Student: The target is a gene transfer agent family protein from the Rhizobium/Agrobacterium group, possibly one domain of it: MTAQPFALIDADFADGTYKFGLTWPLATEWERSTDRSLYATLINIMRTGVAALNDTRELVRLGLIGGGMAPTDALRMVRTNVEERPAAENFGLVVKIVDAFFHGKGVPDADGDEPTDG

The starting design is a 91-residue minibinder: SREEAIRLLREVLSRIREGKGAEGESERSIDDYAYIYIRLFIRLLEKYGDPDELSRMLERLLERHGEDDPPDFADLFDVLEEYRRRMRRRR

How does it sit on the target?

Tutor: All the structures and binding effects we discuss are predictions, not measurements. The binder's second helix supplies most of the interface. Its Tyr33, Ile36 and Tyr37 cover a largely nonpolar target patch that includes Ile45, Met46, Phe91 and Val95. On one side, binder Arg28 and Ser29 form hydrogen bonds to the target's backbone. On the other, binder Arg39 and Arg43 pair with target Asp99. From the binder's fourth helix, Phe77 rests against target Ile43, Met46 and Arg47. Each round mutates the best binder so far, the parent, and is compared with it.

Student: What does Arg2→Lys/Phe77→Leu do in round 1?

Tutor: It is predicted to be deleterious. Binder Arg2, in the first helix, has no lasting target contact, whereas Phe77 lies in the interface. The smaller leucine may cover that surface less well, but the variant cannot be placed reliably, and neither mutation is tested alone.

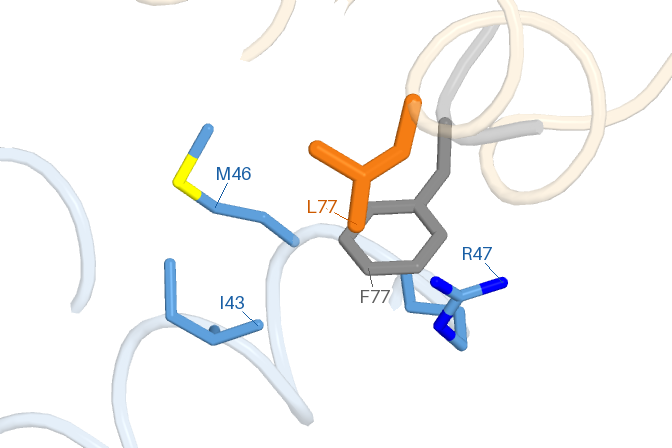
Phe77→Leu beside target Ile43, Met46 and Arg47, with the old side chain gray, the new one orange and target residues blue. Throughout, dashed lines are the polar contacts of just the one model drawn; the text counts only contacts that most of the models share.

Student: And Glu46→Arg in round 2?

Tutor: It scores below the parent. This reverses a charge on the binder's second helix, but the glutamate has no steady partner on the target and the variant's placement is uncertain, so contacts do not explain the drop.

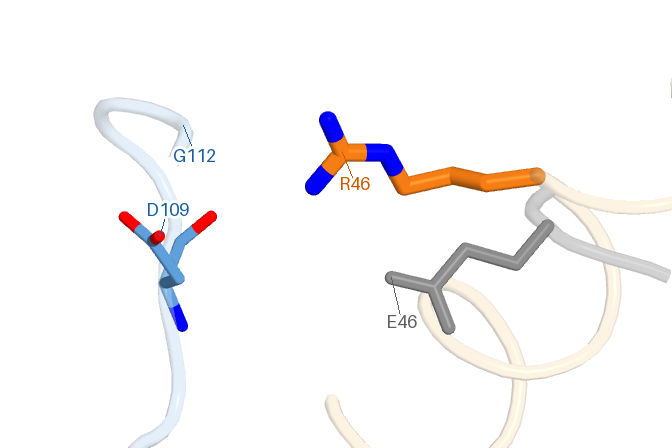
Glu46→Arg, laid onto the parent's pose, with target Asp109 and Gly112.

Student: Round 3 is Arg28→Ser. What happens?

Tutor: Predicted binding is reduced. The arginine lies against target Asp12 and hydrogen-bonds to Asn90 and the backbone of Glu89. Serine is probably too short to span these partners, though there is no dependable pose to confirm it.

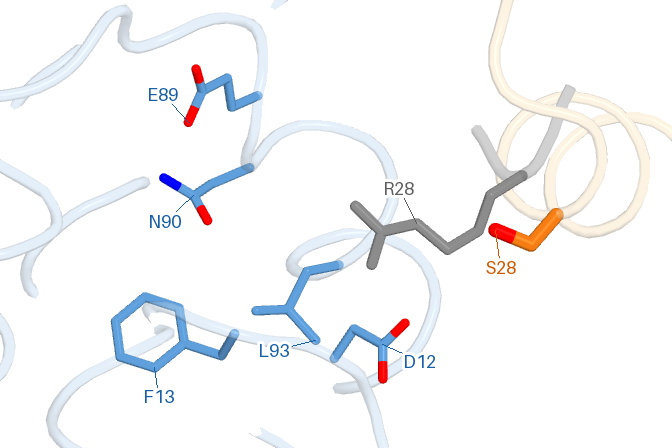
Arg28→Ser with target Asp12, Glu89 and Asn90.

Student: How does Tyr33→Phe fare in round 4?

Tutor: Predicted binding is greatly improved, and this becomes the parent. The ring still meets target Ile45, Gly49, Phe91, Gly92 and Val95, while the hydroxyl and its hydrogen bond to the Gly49 backbone disappear. Burying a hydroxyl means stripping water from it, and in this nonpolar patch the bond may not repay that cost.

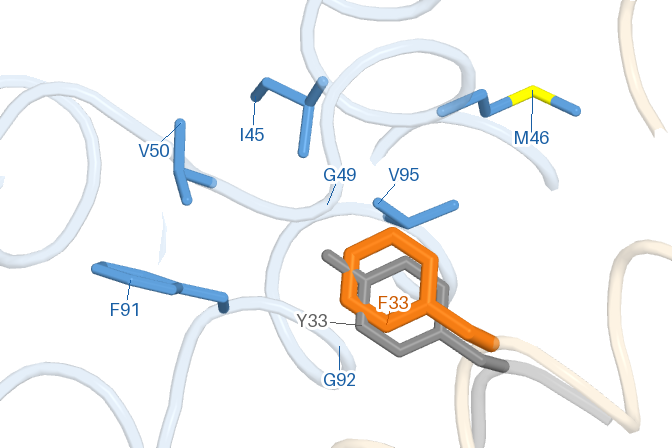
Tyr33→Phe among target Ile45, Gly49, Phe91, Gly92 and Val95.

Student: What about Glu46→Arg/Phe73→Tyr in round 5?

Tutor: The pair is predicted to be beneficial, and both carry forward. Binder Arg46 just grazes target Pro108 and Asp109. In the fourth helix, Phe73 only brushes target Met46 and Arg47, while its replacement settles against Gly49. Binder Ala74 also gains contact with target Arg47, although binder Arg28 loses a hydrogen bond to the backbone of target Asp12. The fourth helix may sit better, but round 2 tests Arg46 on a different parent, so we cannot credit the tyrosine alone.

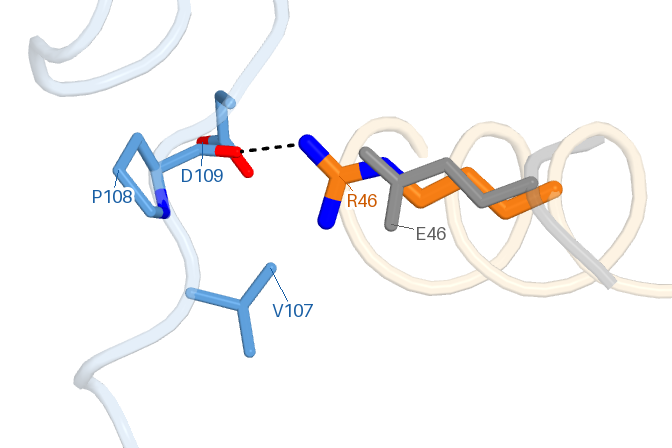
Glu46→Arg with target Val107, Pro108 and Asp109.

Student: Round 6 brings Glu4→Arg/Ile6→Arg. What is the effect?

Tutor: It is predicted to be neutral, so the parent stays. Both sit in the binder's first helix. Position 4 has no steady target contact either way, while position 6 trades a faint touch on target Ala110 for a salt bridge with Asp111. Such bridges may add little where water competes for the charges.

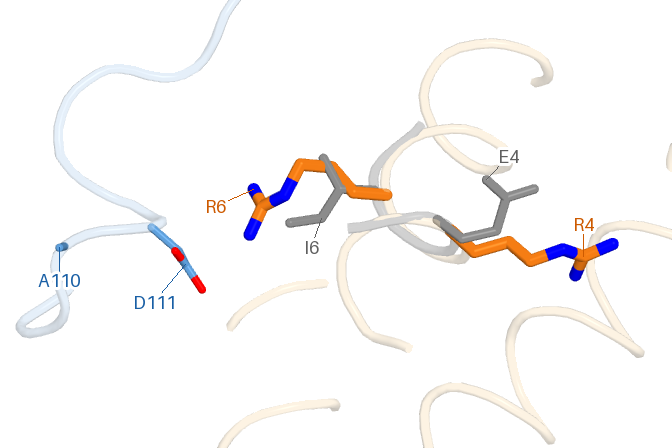
Glu4→Arg/Ile6→Arg with target Ala110 and Asp111.

Student: And Ser14→Ala/Ile36→Val in round 7?

Tutor: Predicted binding is essentially unchanged, and neither is kept. Binder position 14, in the first helix, engages the target in neither form. Valine at 36 retains isoleucine's contacts with target Met46, Val95, Lys96 and Asp99, suggesting that a slightly smaller branched side chain suffices.

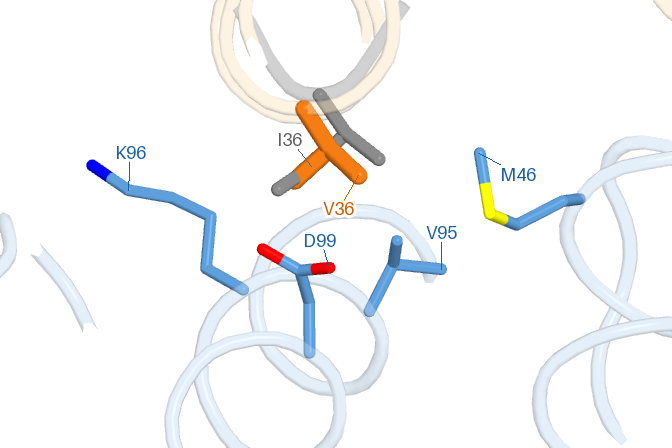
Ile36→Val with target Met46, Val95, Lys96 and Asp99.

Student: What does Asp78→Pro do in round 8?

Tutor: It scores far below the parent. The aspartate's salt bridge to target Arg47 vanishes, proline offers no steady contact instead, and the binder shifts. Binder Ala74, Tyr35 and Arg43 lose interactions with target Arg47, Lys96 and Asp99, respectively. Proline lacks the backbone hydrogen used in helical bonding, so distortion of the fourth helix may compound the lost charge.

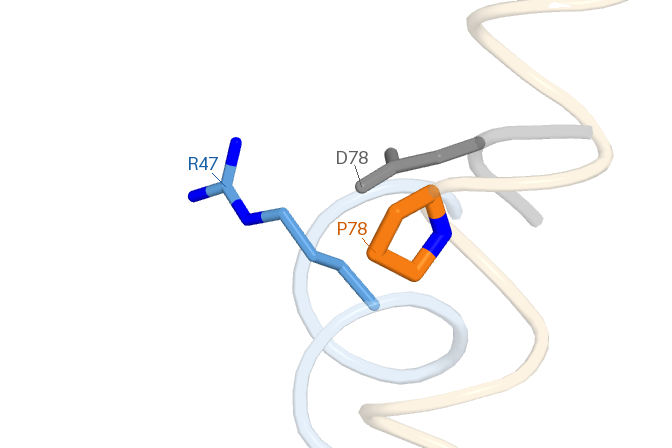
Asp78→Pro with target Arg47.

Student: How about Ser29→Gln in round 9?

Tutor: Predicted binding is reduced. Serine hydrogen-bonds to the target backbone at Ala88 and Gly92. Glutamine keeps only the Gly92 bond and leans on Phe91. Nearby, binder Ser26, Asp32 and Tyr35 lose interactions with target Glu89, Leu93 and Lys96, respectively, so the longer side chain may wedge the surfaces apart.

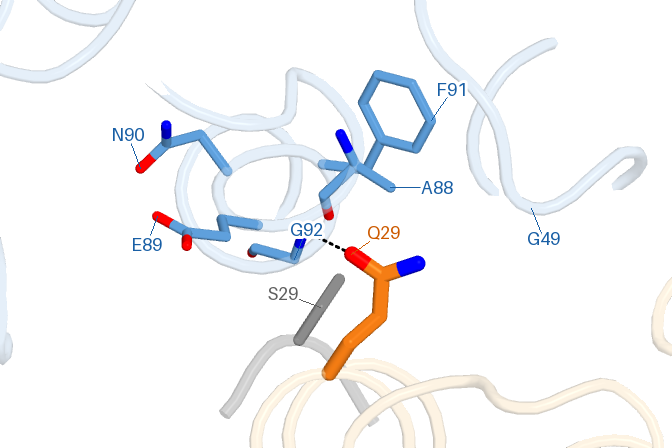
Ser29→Gln with target Ala88, Phe91 and Gly92.

Student: Round 10 is Arg10→His/Arg28→Leu. How does it compare?

Tutor: It is predicted to be strongly deleterious. Binder position 10, in the first helix, has no steady partner before or after. Leu28 cannot reproduce arginine's hydrogen bonds to target Glu89 and Asn90 and scarcely reaches Asp12. Binder Ser29 and Arg39 also lose bonds to the backbone of target Gly92 and Lys105. Given round 3, losing Arg28 probably contributes, though His10 may too.

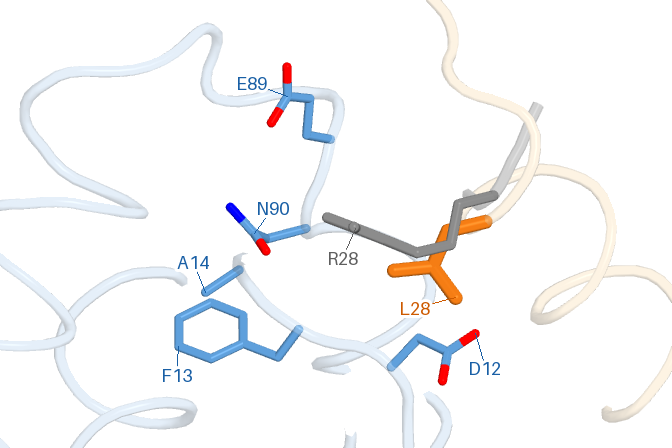
Arg28→Leu with target Asp12, Glu89 and Asn90.

Student: And Ile36→Val/Arg46→His in round 11?

Tutor: It scores about level with the parent, which stays. Valine again keeps the same partners, and histidine rests on target Pro108, which arginine only grazes. Binder Ile42 gains contact with target Val107, while binder Leu40 leaves target Met46. These small changes may balance out.

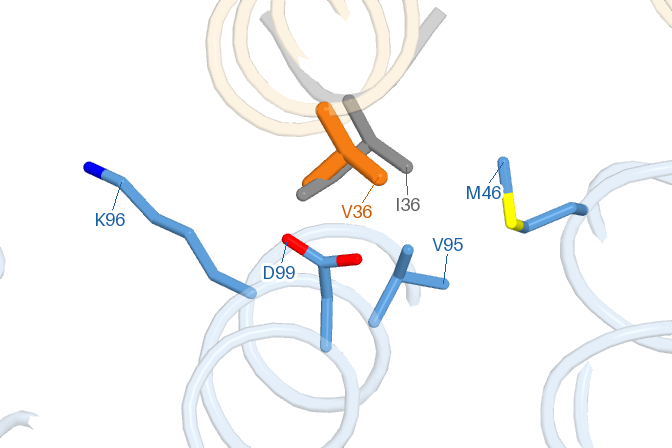
Ile36→Val among target Met46, Val95, Lys96 and Asp99.

Student: What happens with Arg39→Phe in round 12?

Tutor: Predicted binding is sharply reduced. Arginine pairs with target Asp99 and hydrogen-bonds to the backbone of the target loop at Gly104 and Lys105. Phenylalanine can do neither and finds no lasting contact. The binder moves, losing interactions with target Asp12 and Leu93, which suggests that Arg39 helps position the whole helix.

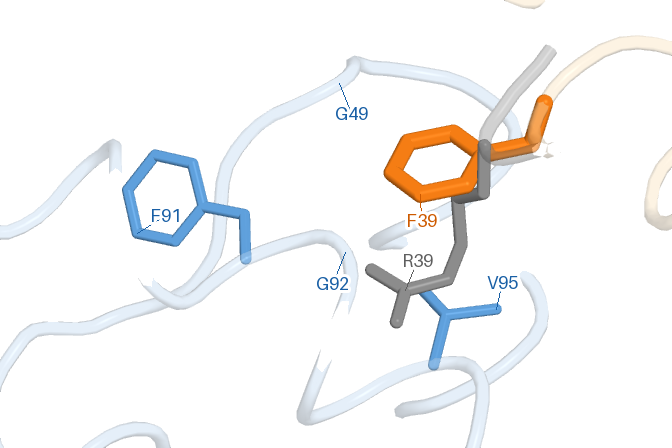
Arg39→Phe, with the parent laid onto the variant's pose, and target Gly49, Phe91, Gly92 and Val95.

Student: What about Ser29→Thr/Arg43→Tyr in round 13?

Tutor: It scores below the parent. Threonine keeps the bond to target Ala88 but not the one to Gly92. Tyrosine gives up arginine's salt bridge to target Asp99 and contact with His103, merely skimming Pro108 and Asp109. Either mutation, or both, could be responsible.

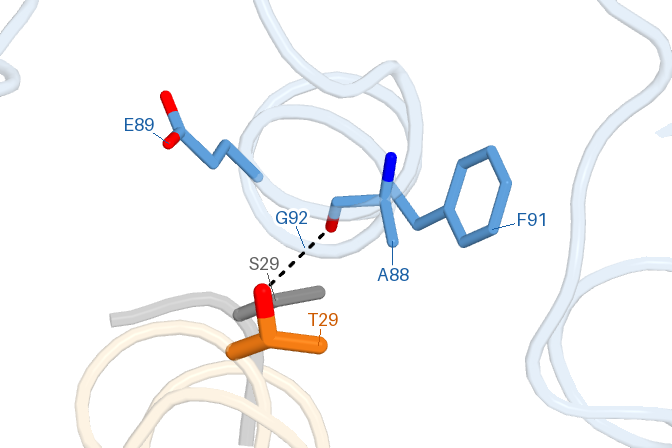
Ser29→Thr with target Ala88, Glu89, Phe91 and Gly92.

Student: How does Ile42→Val fare in round 14?

Tutor: It is predicted to be neutral and is not kept. Contact moves from target Asp109 to neighboring Pro108, so this loop seems to accommodate either branched side chain on the second helix.

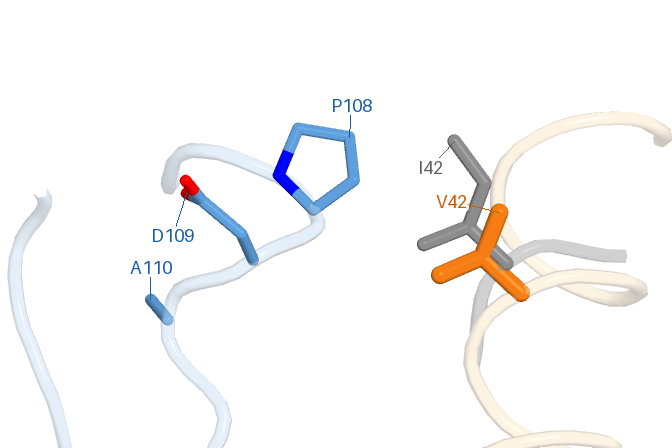
Ile42→Val with target Pro108, Asp109 and Ala110.

Student: And Ile36→Phe in round 15?

Tutor: It is predicted to be highly deleterious. The ring still meets target Met46, Val95 and Asp99, but not Lys96. Binder Arg39 loses its salt bridge to target Asp99 and its bond to Gly104, and binder Leu40 leaves target Met46. Since valine is tolerated here, excess bulk is the likely problem.

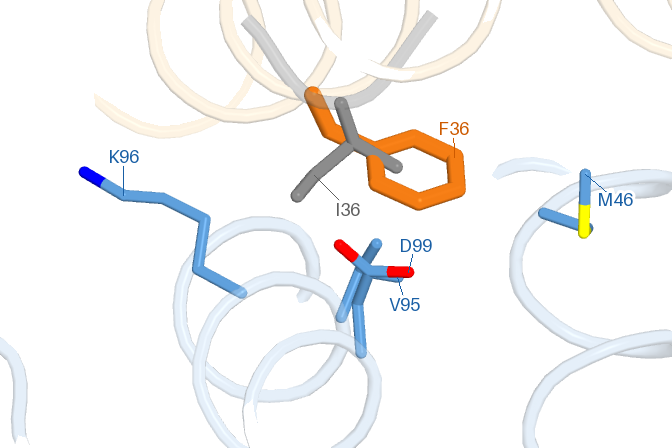
Ile36→Phe with target Met46, Val95, Lys96 and Asp99.

Student: What does Phe33→Leu/Tyr73→Phe do in round 16?

Tutor: It scores far below the parent. Leucine retains target Gly49 and Val95 but loses Ile45, Phe91 and Gly92. Binder position 73 goes from resting on target Gly49 to brushing Met46, Arg47 and Gly49, and binder Arg39 loses its bond to target Lys105. Leucine plausibly underfills the patch, but the two mutations' effects cannot be separated.

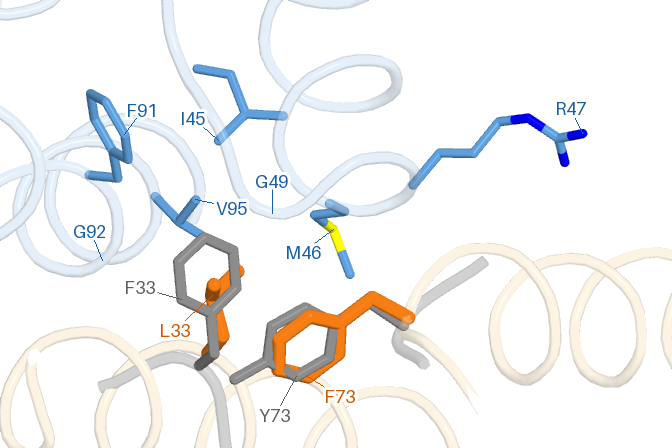
Phe33→Leu/Tyr73→Phe with target Ile45, Met46, Arg47, Gly49, Phe91 and Val95.

Student: Which design comes out best overall?

Tutor: The one from round 5, carrying Tyr33→Phe/Glu46→Arg/Phe73→Tyr. It scores far above the start, and its interface is predicted with confidence. Its sequence is: SREEAIRLLREVLSRIREGKGAEGESERSIDDFAYIYIRLFIRLLRKYGDPDELSRMLERLLERHGEDDPPDYADLFDVLEEYRRRMRRRR

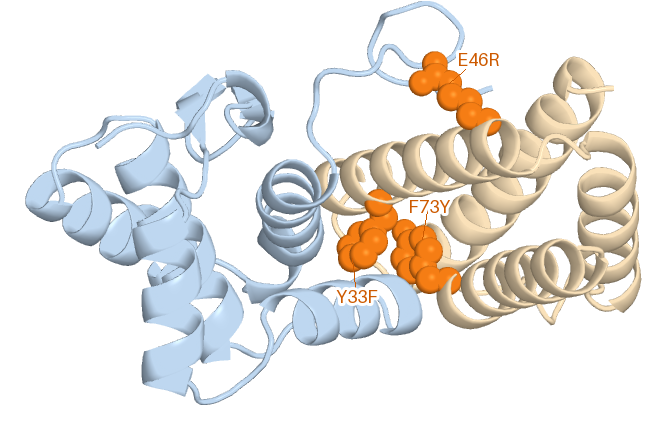
The final complex, with the target pale blue, the binder pale orange and side chains that differ from the start as orange spheres.

Student: So what does this target want from a binder?

Tutor: The predictions favor a helix with a closely fitted nonpolar center. At binder position 33, phenylalanine does best against the target patch around Ile45, Phe91 and Val95. At 36, isoleucine or valine suits the space by target Met46 and Val95.

Around that center, they favor polar side chains of suitable reach. Binder Arg28 extends to target Glu89 and Asn90, while the small Ser29 bonds to the target backbone at Ala88 and Gly92. Binder Arg39 holds target Asp99 and the following loop. Binder Arg43 shares that aspartate, though its own contribution is not isolated.

On the binder's fourth helix, they favor Asp78 opposite target Arg47. Binder Tyr73 and Phe77 also look useful, but their support comes only from paired mutations, as does that for Arg46 on the second helix. An extra salt bridge from the first helix brings no evident gain.

The predictions argue against a hydroxyl on the ring at binder position 33, extra bulk at 29 or 36, giving up the arginines at 28 or 39, and proline at 78.